Biochemist: The problem is a polar surface. The target, a DUF302 domain-containing protein from Ktedonobacterales, offers a patch of helix and loop rich in glutamine, glutamate, histidine, lysine, serine and arginine, with a lone isoleucine as its main greasy feature. How does a small helical protein grip that?

Target sequence: MSPSEQQVLVDHVVVETTQSFERVTEAFEGQIGRKGHEAYQNVVTSSRTLEEFTQGIEQLLGSSEFMEFLALDHGAWFSRLVHPLKAKLYIIGNPLIAQHFEKYSAQAGLYVPIRVLLYENARGNTCLSYDRPSSLLQVCAVTEEEFVQTAADLDQKVAHLVQKAASQIR

Starting binder, 83 residues: SLEELKKKLKKELLKIFRKLKKIQKIINELEYPVLQAILSAQAKGESPETVKALEDILEVLYDEDDEVEAAIEEVNDAIDALK

Here is the predicted structure of the unmutated complex.
Amino acid sequence: MSPSEQQVLVDHVVVETTQSFERVTEAFEGQIGRKGHEAYQNVVTSSRTLEEFTQGIEQLLGSSEFMEFLALDHGAWFSRLVHPLKAKLYIIGNPLIAQHFEKYSAQAGLYVPIRVLLYENARGNTCLSYDRPSSLLQVCAVTEEEFVQTAADLDQKVAHLVQKAASQIR
Amino acid sequence: SLEELKKKLKKELLKIFRKLKKIQKIINELEYPVLQAILSAQAKGESPETVKALEDILEVLYDEDDEVEAAIEEVNDAIDALK
Repeated sequence: MSPSEQQVLVDHVVVETTQSFERVTEAFEGQIGRKGHEAYQNVVTSSRTLEEFTQGIEQLLGSSEFMEFLALDHGAWFSRLVHPLKAKLYIIGNPLIAQHFEKYSAQAGLYVPIRVLLYENARGNTCLSYDRPSSLLQVCAVTEEEFVQTAADLDQKVAHLVQKAASQIR
Repeated sequence: SLEELKKKLKKELLKIFRKLKKIQKIINELEYPVLQAILSAQAKGESPETVKALEDILEVLYDEDDEVEAAIEEVNDAIDALK
């Protein structure tokens, strides 16, 4: 069986701010639930019903309705061994949102949870970058209204998280 | 019994937690349109008074969001104390 290949058009979003990398990461992290992978796994293994799972996940979410599944600090080793680099990748999501994609297409699991990269550019400014979820999820070819509306809502939630973290109002 | 009281208290605290999360969701969802209104008003050259009024509203929403988050933490601490 041969692989199938296709090009996919992605909406790539970058928000740039003059706020420091450290201030923007603090503002970003303060909006997401950061209880850790073990806390998530405990909810998965201990829940006997969808209601118990929902309650467990709700306790893991931040004010943005996202939780962190992984954070990779690219600069932690790179700055020490190569050259200065401020870049941190976050894998964030919400299983209570993801279910509305995955029940229609398992392929959605490639793109939820989502990736957001925070980094300092050559000007010394902080950037928050991500690929718009709805553009990525088009590969699933699902036209059901629930799927489409959930993708639009997810686009707005990540835009809000990113723009609030970049905001100079605080 | 003590164990029955703990179960009842935990159940009621979880109800309070859910209500607080619903309030936080409402506040959080209002923040984005106000932020977009500020950006639009600035781009259109709206009066400083209009921009300031919107900024004051956003600051209230951010303050209320923080207060609700603090309340959520207190409820979670109380739930943890019953384990």

Structural biologist: It has to match charges and polar groups while finding flat surfaces to cover. Everything here is computed: no binder we discuss has been made or tested, and the structures and binding effects are predictions. Two binder helices face the target. Helix 1 runs along target residues from Q55 to S167, and helix 2 lies near I169 and R170, with its far end close to Q59.

Biochemist: Start with L14->W, early in helix 1. L14 barely reaches the target's Q59. Might this variant be expected to bind more poorly?

Structural biologist: No, it is predicted to bind better, so W14 joins the parent. W14 lies against target Q55 and Q59, and the binder's N76 now hydrogen-bonds to Q59. The likely reason is size: a broad aromatic ring covers more of those glutamines than leucine does.

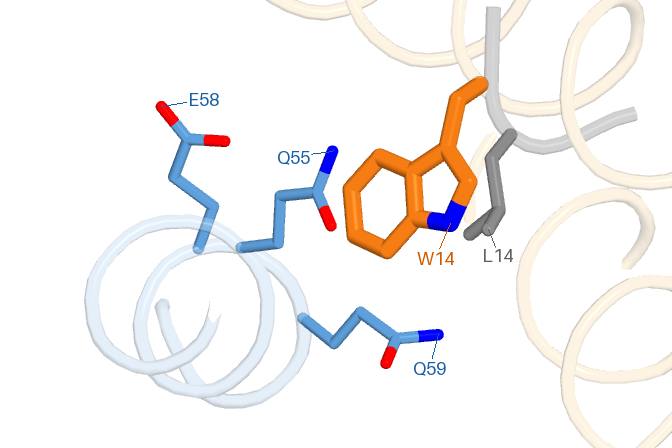
L14->W in close-up, with the old side chain gray, the new one orange, and target residues Q55, E58 and Q59 blue. The close-ups each come from a single predicted structure, whose polar contacts are dashed; the text counts only contacts that most of the models share.

Biochemist: Next, E31->W + Q36->Y, both in helix 1. In the parent, E31 forms a salt bridge with target K164 and also contacts and hydrogen-bonds to H160, while Q36 hydrogen-bonds to Q163. What consequence does the pair have for binding?

Structural biologist: None of note is predicted, and the parent stays as it was. W31 covers Q163, K164 and S167, but Y36 finds no steady partner. N28 gains hydrogen bonds to H160 and K164, while Y32, L35 and E55 each lose a contact. Gains and losses may simply offset each other.

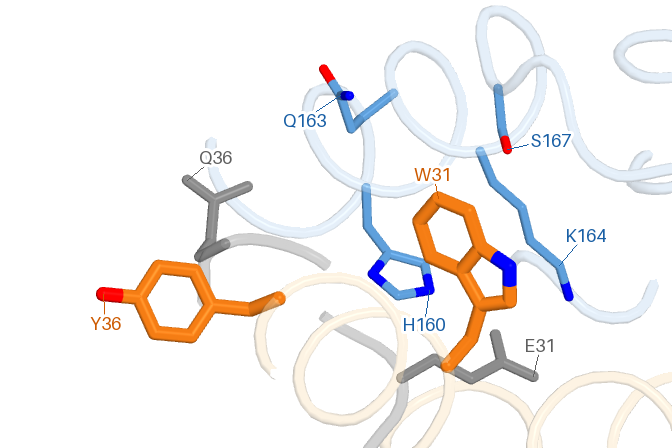
E31->W + Q36->Y in close-up, with target residues H160, Q163, K164 and S167.

Biochemist: Then Q36->K alone, which gives up that same hydrogen bond to Q163. Would it bind better or worse than the parent?

Structural biologist: Neither; the prediction is about the same, and Q36 is retained. K36 only grazes target Q156. Elsewhere, L58 settles against I169 and the binder's E73 pairs with the target's K35. The Q36 hydrogen bond seems to be worth little by itself, or else those new contacts make up for it.

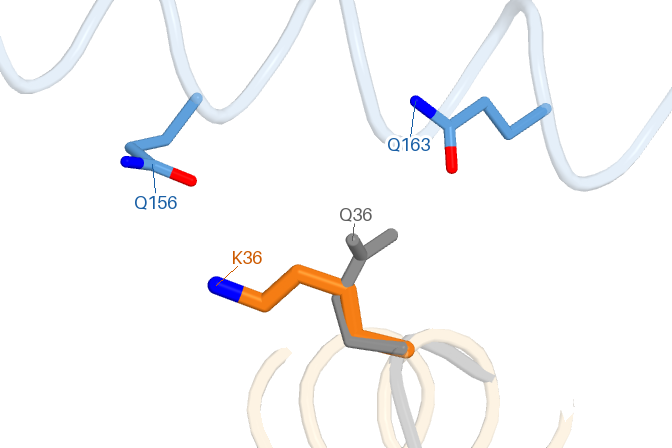
Q36->K in close-up, with target residues Q156 and Q163.

Biochemist: Now K25->R + E31->D, two substitutions that keep their charges. K25 pairs with target E65, and E31 holds H160 and K164. What is the expected outcome?

Structural biologist: Probably diminished binding, so neither is carried forward. R25 keeps the salt bridge to E65 and D31 keeps the one to K164, but D31 loses H160. N28 also leaves H160's surface, though it gains a hydrogen bond to K164, and Q36 loses Q163. Aspartate's shorter side chain may be the trouble, but the pair isn't separated.

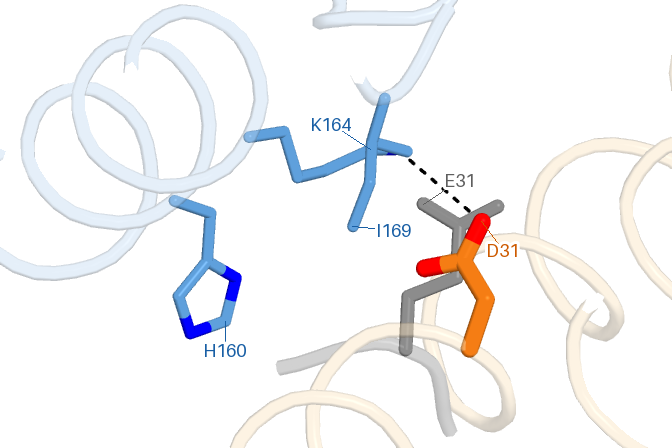
E31->D in close-up, with target residues H160, K164 and I169.

Biochemist: K21->F + E31->L replaces two charged residues with greasy ones. K21 hydrogen-bonds to the backbone of target L61, and E31 has the contacts you just described. Is complex formation favoured or disfavoured?

Structural biologist: Strongly disfavoured, by prediction, and the parent stands. The model can't settle on a reliable placement for this variant, so there are no new contacts to interpret. Losing two charged side chains on such a polar surface is a plausible cause, but the blame can't be divided between them.

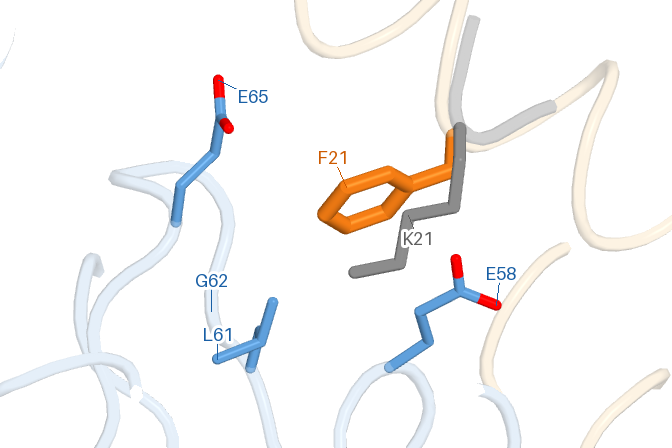
K21->F in close-up, with target residues E58, L61, G62 and E65.

Biochemist: R18->H + D65->S touches both helices. R18 forms a salt bridge with target E58, and D65 forms one with K164. Is binding gained or reduced?

Structural biologist: Gained, according to the prediction, and both substitutions enter the parent. H18 hydrogen-bonds to E58, while S65 hardly meets K164. K21 now hydrogen-bonds to the backbone of E58, and L58 rests on I169. Two salt bridges disappear, so the contacts don't plainly explain the gain, and the pair alone doesn't show which substitution matters.

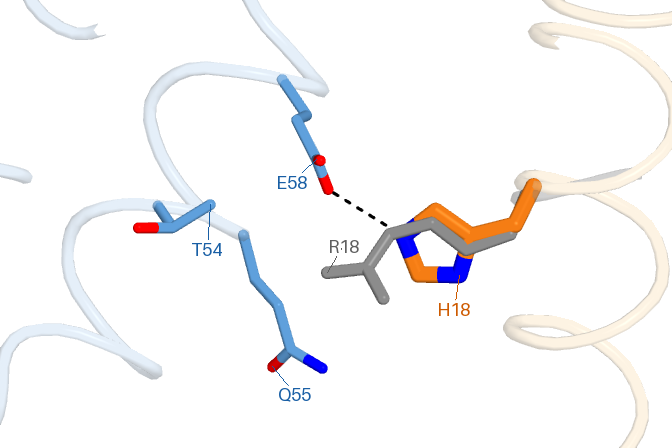
R18->H in close-up, with target residues T54, Q55 and E58.

Biochemist: On that new parent, E59->Q + I79->W in helix 2. The binder's E59 lies against target I169, and I79 scarcely reaches target Q59. Might this variant bind more poorly?

Structural biologist: Yes, poorer binding is expected, and both are dropped. The binder's Q59 still covers I169, but W79 finds no steady contact. K21, L35 and N76 each lose a target contact. A bulky tryptophan with nothing to cover may disturb its surroundings, though E59->Q could contribute too.

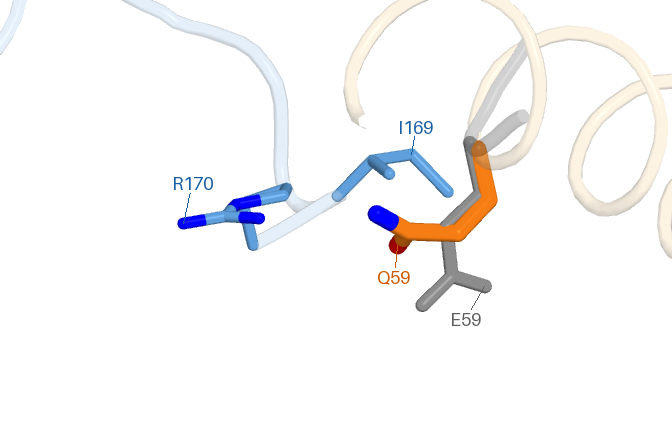
E59->Q in close-up, with target residues I169 and R170.

Biochemist: Q24->A + D66->N trims one polar side chain and neutralizes another. Q24 sits on target S63, and D66 forms a salt bridge with R170. What happens to binding?

Structural biologist: It is predicted to become weaker, so the parent keeps Q24 and D66. Neither A24 nor N66 holds a steady contact, and E69 moving onto S63 doesn't make up for that. Asparagine has no charge to offer R170, which probably hurts, but the two effects remain tangled.

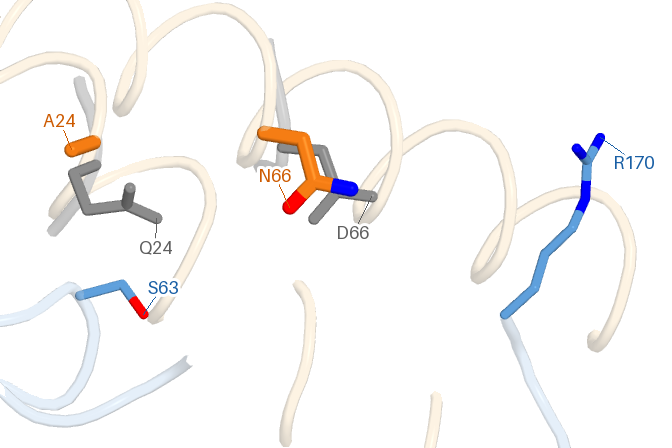
Q24->A + D66->N in close-up, with target residues S63 and R170.

Biochemist: L35->K + E59->V reverses the character of two sites. L35 covers target Q163, and E59 covers I169. Better or worse than the parent?

Structural biologist: Much worse, by prediction, and neither is kept. The binder's K35 hydrogen-bonds to the side chain and backbone of S167, and N28 gains a hydrogen bond to K164. Against that, V59 has no steady contact, K21 loses E58's backbone, and N28 and E31 lose contacts with H160. The new hydrogen bonds apparently can't repay those losses.

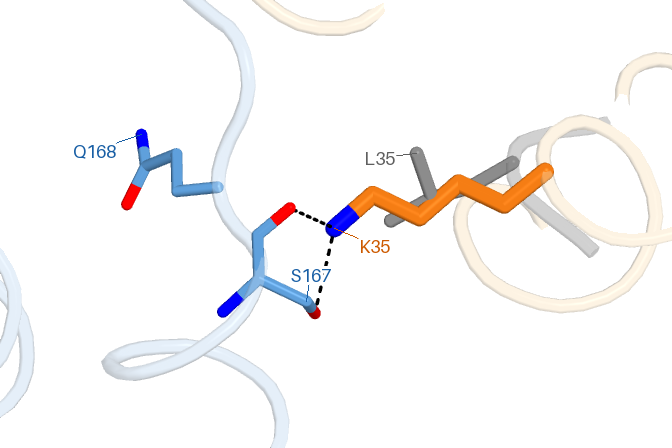
L35->K in close-up, with the old binder laid onto the new pose and target residues S167 and Q168 shown.

Biochemist: K21->E + Y62->L comes next. K21 hydrogen-bonds to E58's backbone. Y62, in helix 2, covers K164 and R170, and its own backbone hydrogen-bonds to R170. What is the expected outcome?

Structural biologist: Probably severely diminished binding; the parent is unchanged. E21 now sits near E58, negative beside negative, and that repulsion is a likely cost. L62 covers I169 and R170 but loses K164. E59 gains a salt bridge with R170, while F17, E55 and E59 lose packing contacts. The shares of the two substitutions stay unknown.

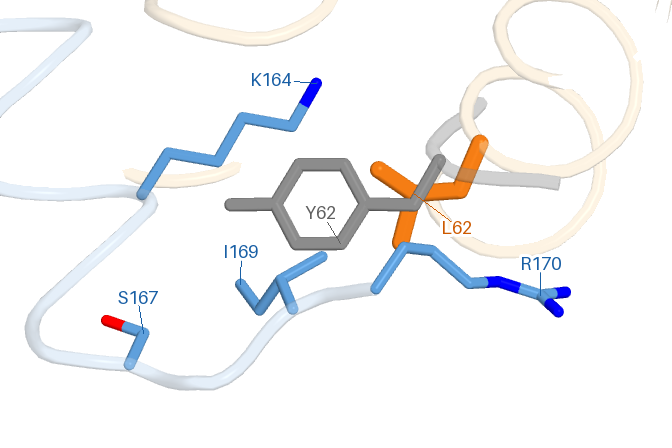
Y62->L in close-up, with target residues K164, S167, I169 and R170.

Biochemist: Q24->E is a single substitution, almost the same shape with a charge added. Q24 rests on S63. Is complex formation favoured or disfavoured?

Structural biologist: Strongly disfavoured in the prediction, so Q24 stays. E24 still rests on S63, but K21 loses E58's backbone and N76 loses that of target Q59. With shape nearly constant, the added negative charge is the natural suspect, since the target has acidic residues, E58 and E65, in this region.

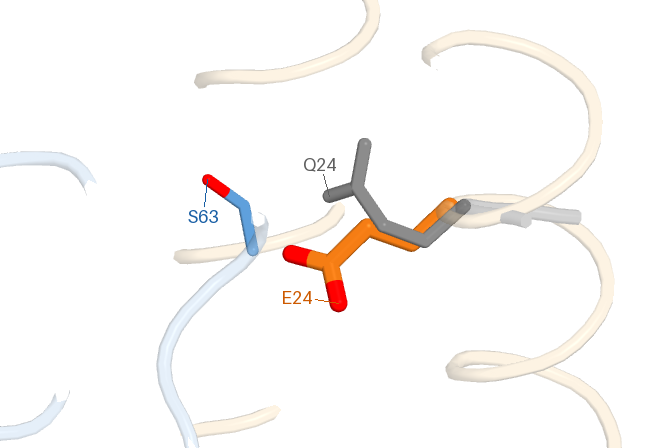
Q24->E in close-up, with target residue S63.

Biochemist: H18->R restores the starting residue at a position where H18 hydrogen-bonds to E58. Is binding gained or reduced?

Structural biologist: Neither; it is predicted to be about unchanged, and H18 stays. R18 recovers its salt bridge with E58, while N76 loses a hydrogen bond to Q59's backbone. Either basic side chain appears to suit E58. This also suggests that the earlier gain from R18->H + D65->S came mostly from D65->S, though the contacts don't say why.

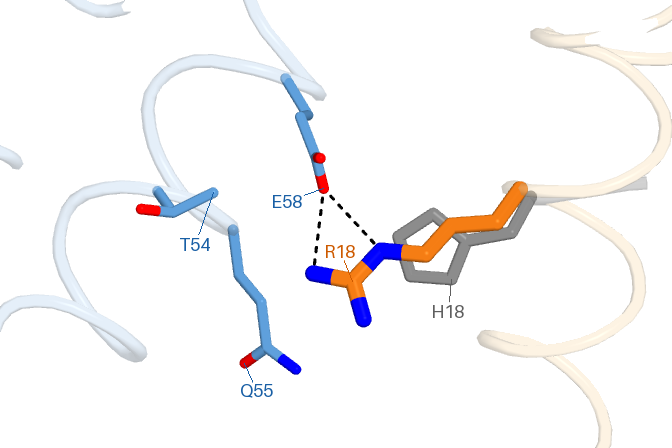
H18->R in close-up, with target residues T54, Q55 and E58.

Biochemist: Q24->N + Y62->D shortens one side chain and replaces an aromatic with an acid. Q24 rests on S63; Y62 covers K164 and R170. Might this variant bind more poorly?

Structural biologist: Yes, far poorer binding is expected, and the parent remains. N24 barely meets S63. D62 does form a salt bridge with R170, but it gives up K164, and K21 and N28 lose contacts too. One new charge pair seems not to replace the tyrosine's broad surface, although Q24->N may share the blame.

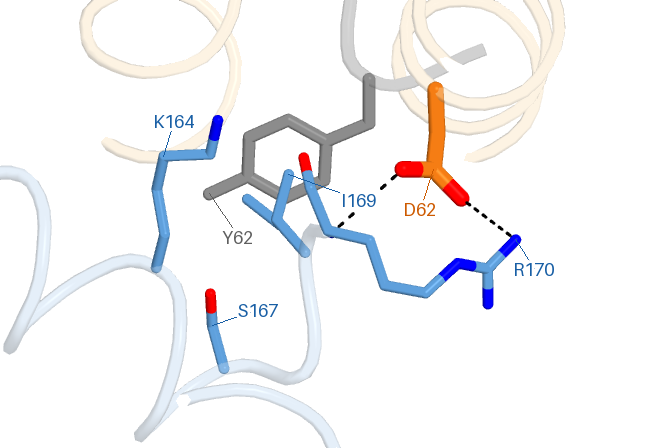
Y62->D in close-up, with target residues K164, S167, I169 and R170.

Biochemist: E55->Q, in helix 2, removes a charge from a residue that lies against I169. What consequence does it have?

Structural biologist: None of note is predicted, and E55 stays in the parent. The binder's Q55 covers I169 just as E55 did, though D63 loses its salt bridge with R170. Isoleucine has no charge to answer, so a neutral side chain plausibly serves equally well.

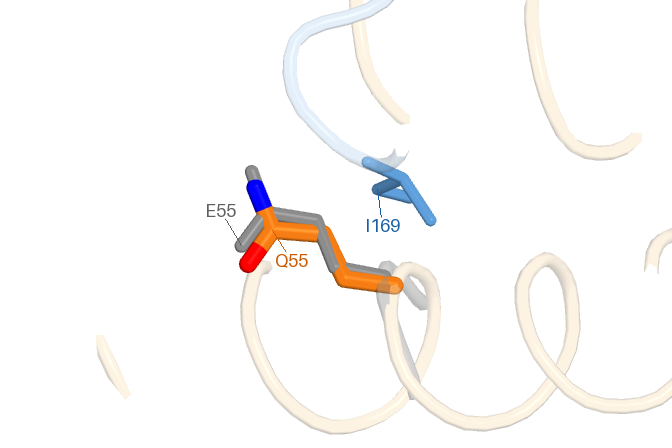
E55->Q in close-up, with target residue I169.

Biochemist: Y32->W + E69->Q spans both helices. Y32 covers Q156, A159 and H160, and E69 barely meets G62 and S63. Better or worse than the parent?

Structural biologist: Better, by prediction, and both are adopted. W32 keeps all three neighbours and adds Q163, while Q69 rests on S63 and hydrogen-bonds to its backbone. A larger aromatic and a neutral polar group both fit their surroundings, but the pair doesn't reveal which helps more.

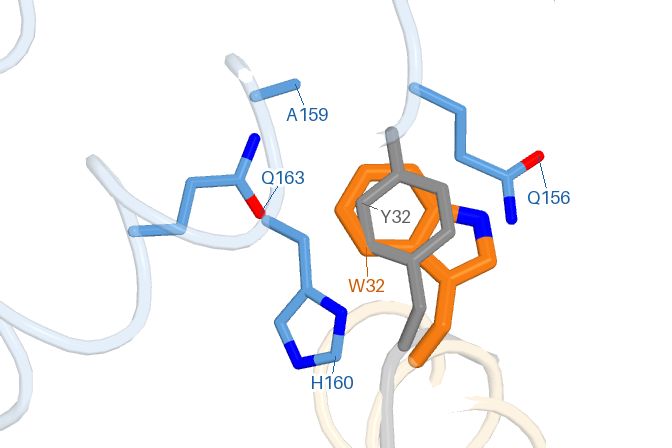
Y32->W in close-up, with target residues Q156, A159, H160 and Q163.

Biochemist: So which design is the overall best?

Structural biologist: This one, carrying L14->W, R18->H, Y32->W, D65->S and E69->Q. It is predicted to bind far better than the starting design.

Final binder: SLEELKKKLKKELWKIFHKLKKIQKIINELEWPVLQAILSAQAKGESPETVKALEDILEVLYDESDEVQAAIEEVNDAIDALK

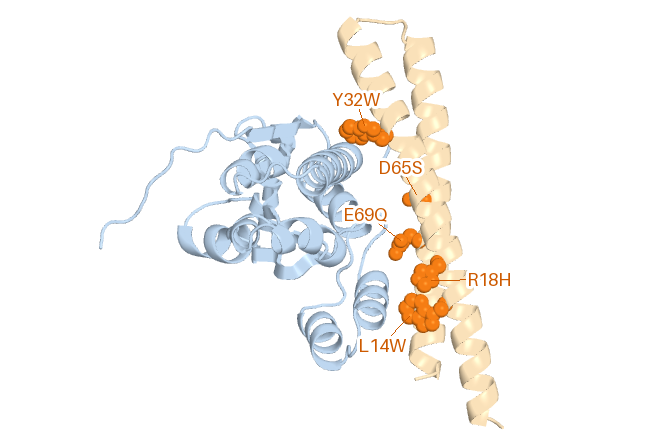
The whole final complex, with the target pale blue, the binder pale orange, and the side chains that differ from the start shown as orange spheres.

Biochemist: What, then, does this target want from a binder?

Structural biologist: The predictions favor broad aromatics on helix 1: W14 over Q55 and Q59, and probably W32 over Q156, A159, H160 and Q163. They favor a basic residue at 18, histidine or arginine, facing E58, and lysine at 21, where phenylalanine and glutamate both appear in much weaker pairs. Position 24 wants a neutral glutamine beside S63; glutamate there is the clearest single substitution to avoid. On helix 2, Y62 looks valuable over K164 and R170, D66 probably earns its place opposite R170, and serine at 65 seems better than aspartate. A neutral glutamine at 69 is a reasonable choice near S63.

Biochemist: And where is there freedom, or doubt?

Structural biologist: Position 36 tolerates lysine, and 55 accepts glutamate or glutamine against I169. Position 31 is unsettled: tryptophan is tolerated alongside Q36->Y, while aspartate and leucine appear only in weaker pairs. Leucine at 35 is the safer choice, though lysine was never tried there alone. Above all, the predictions advise against placing acids near E58, and against counting one new salt bridge or hydrogen bond as payment for lost surface coverage.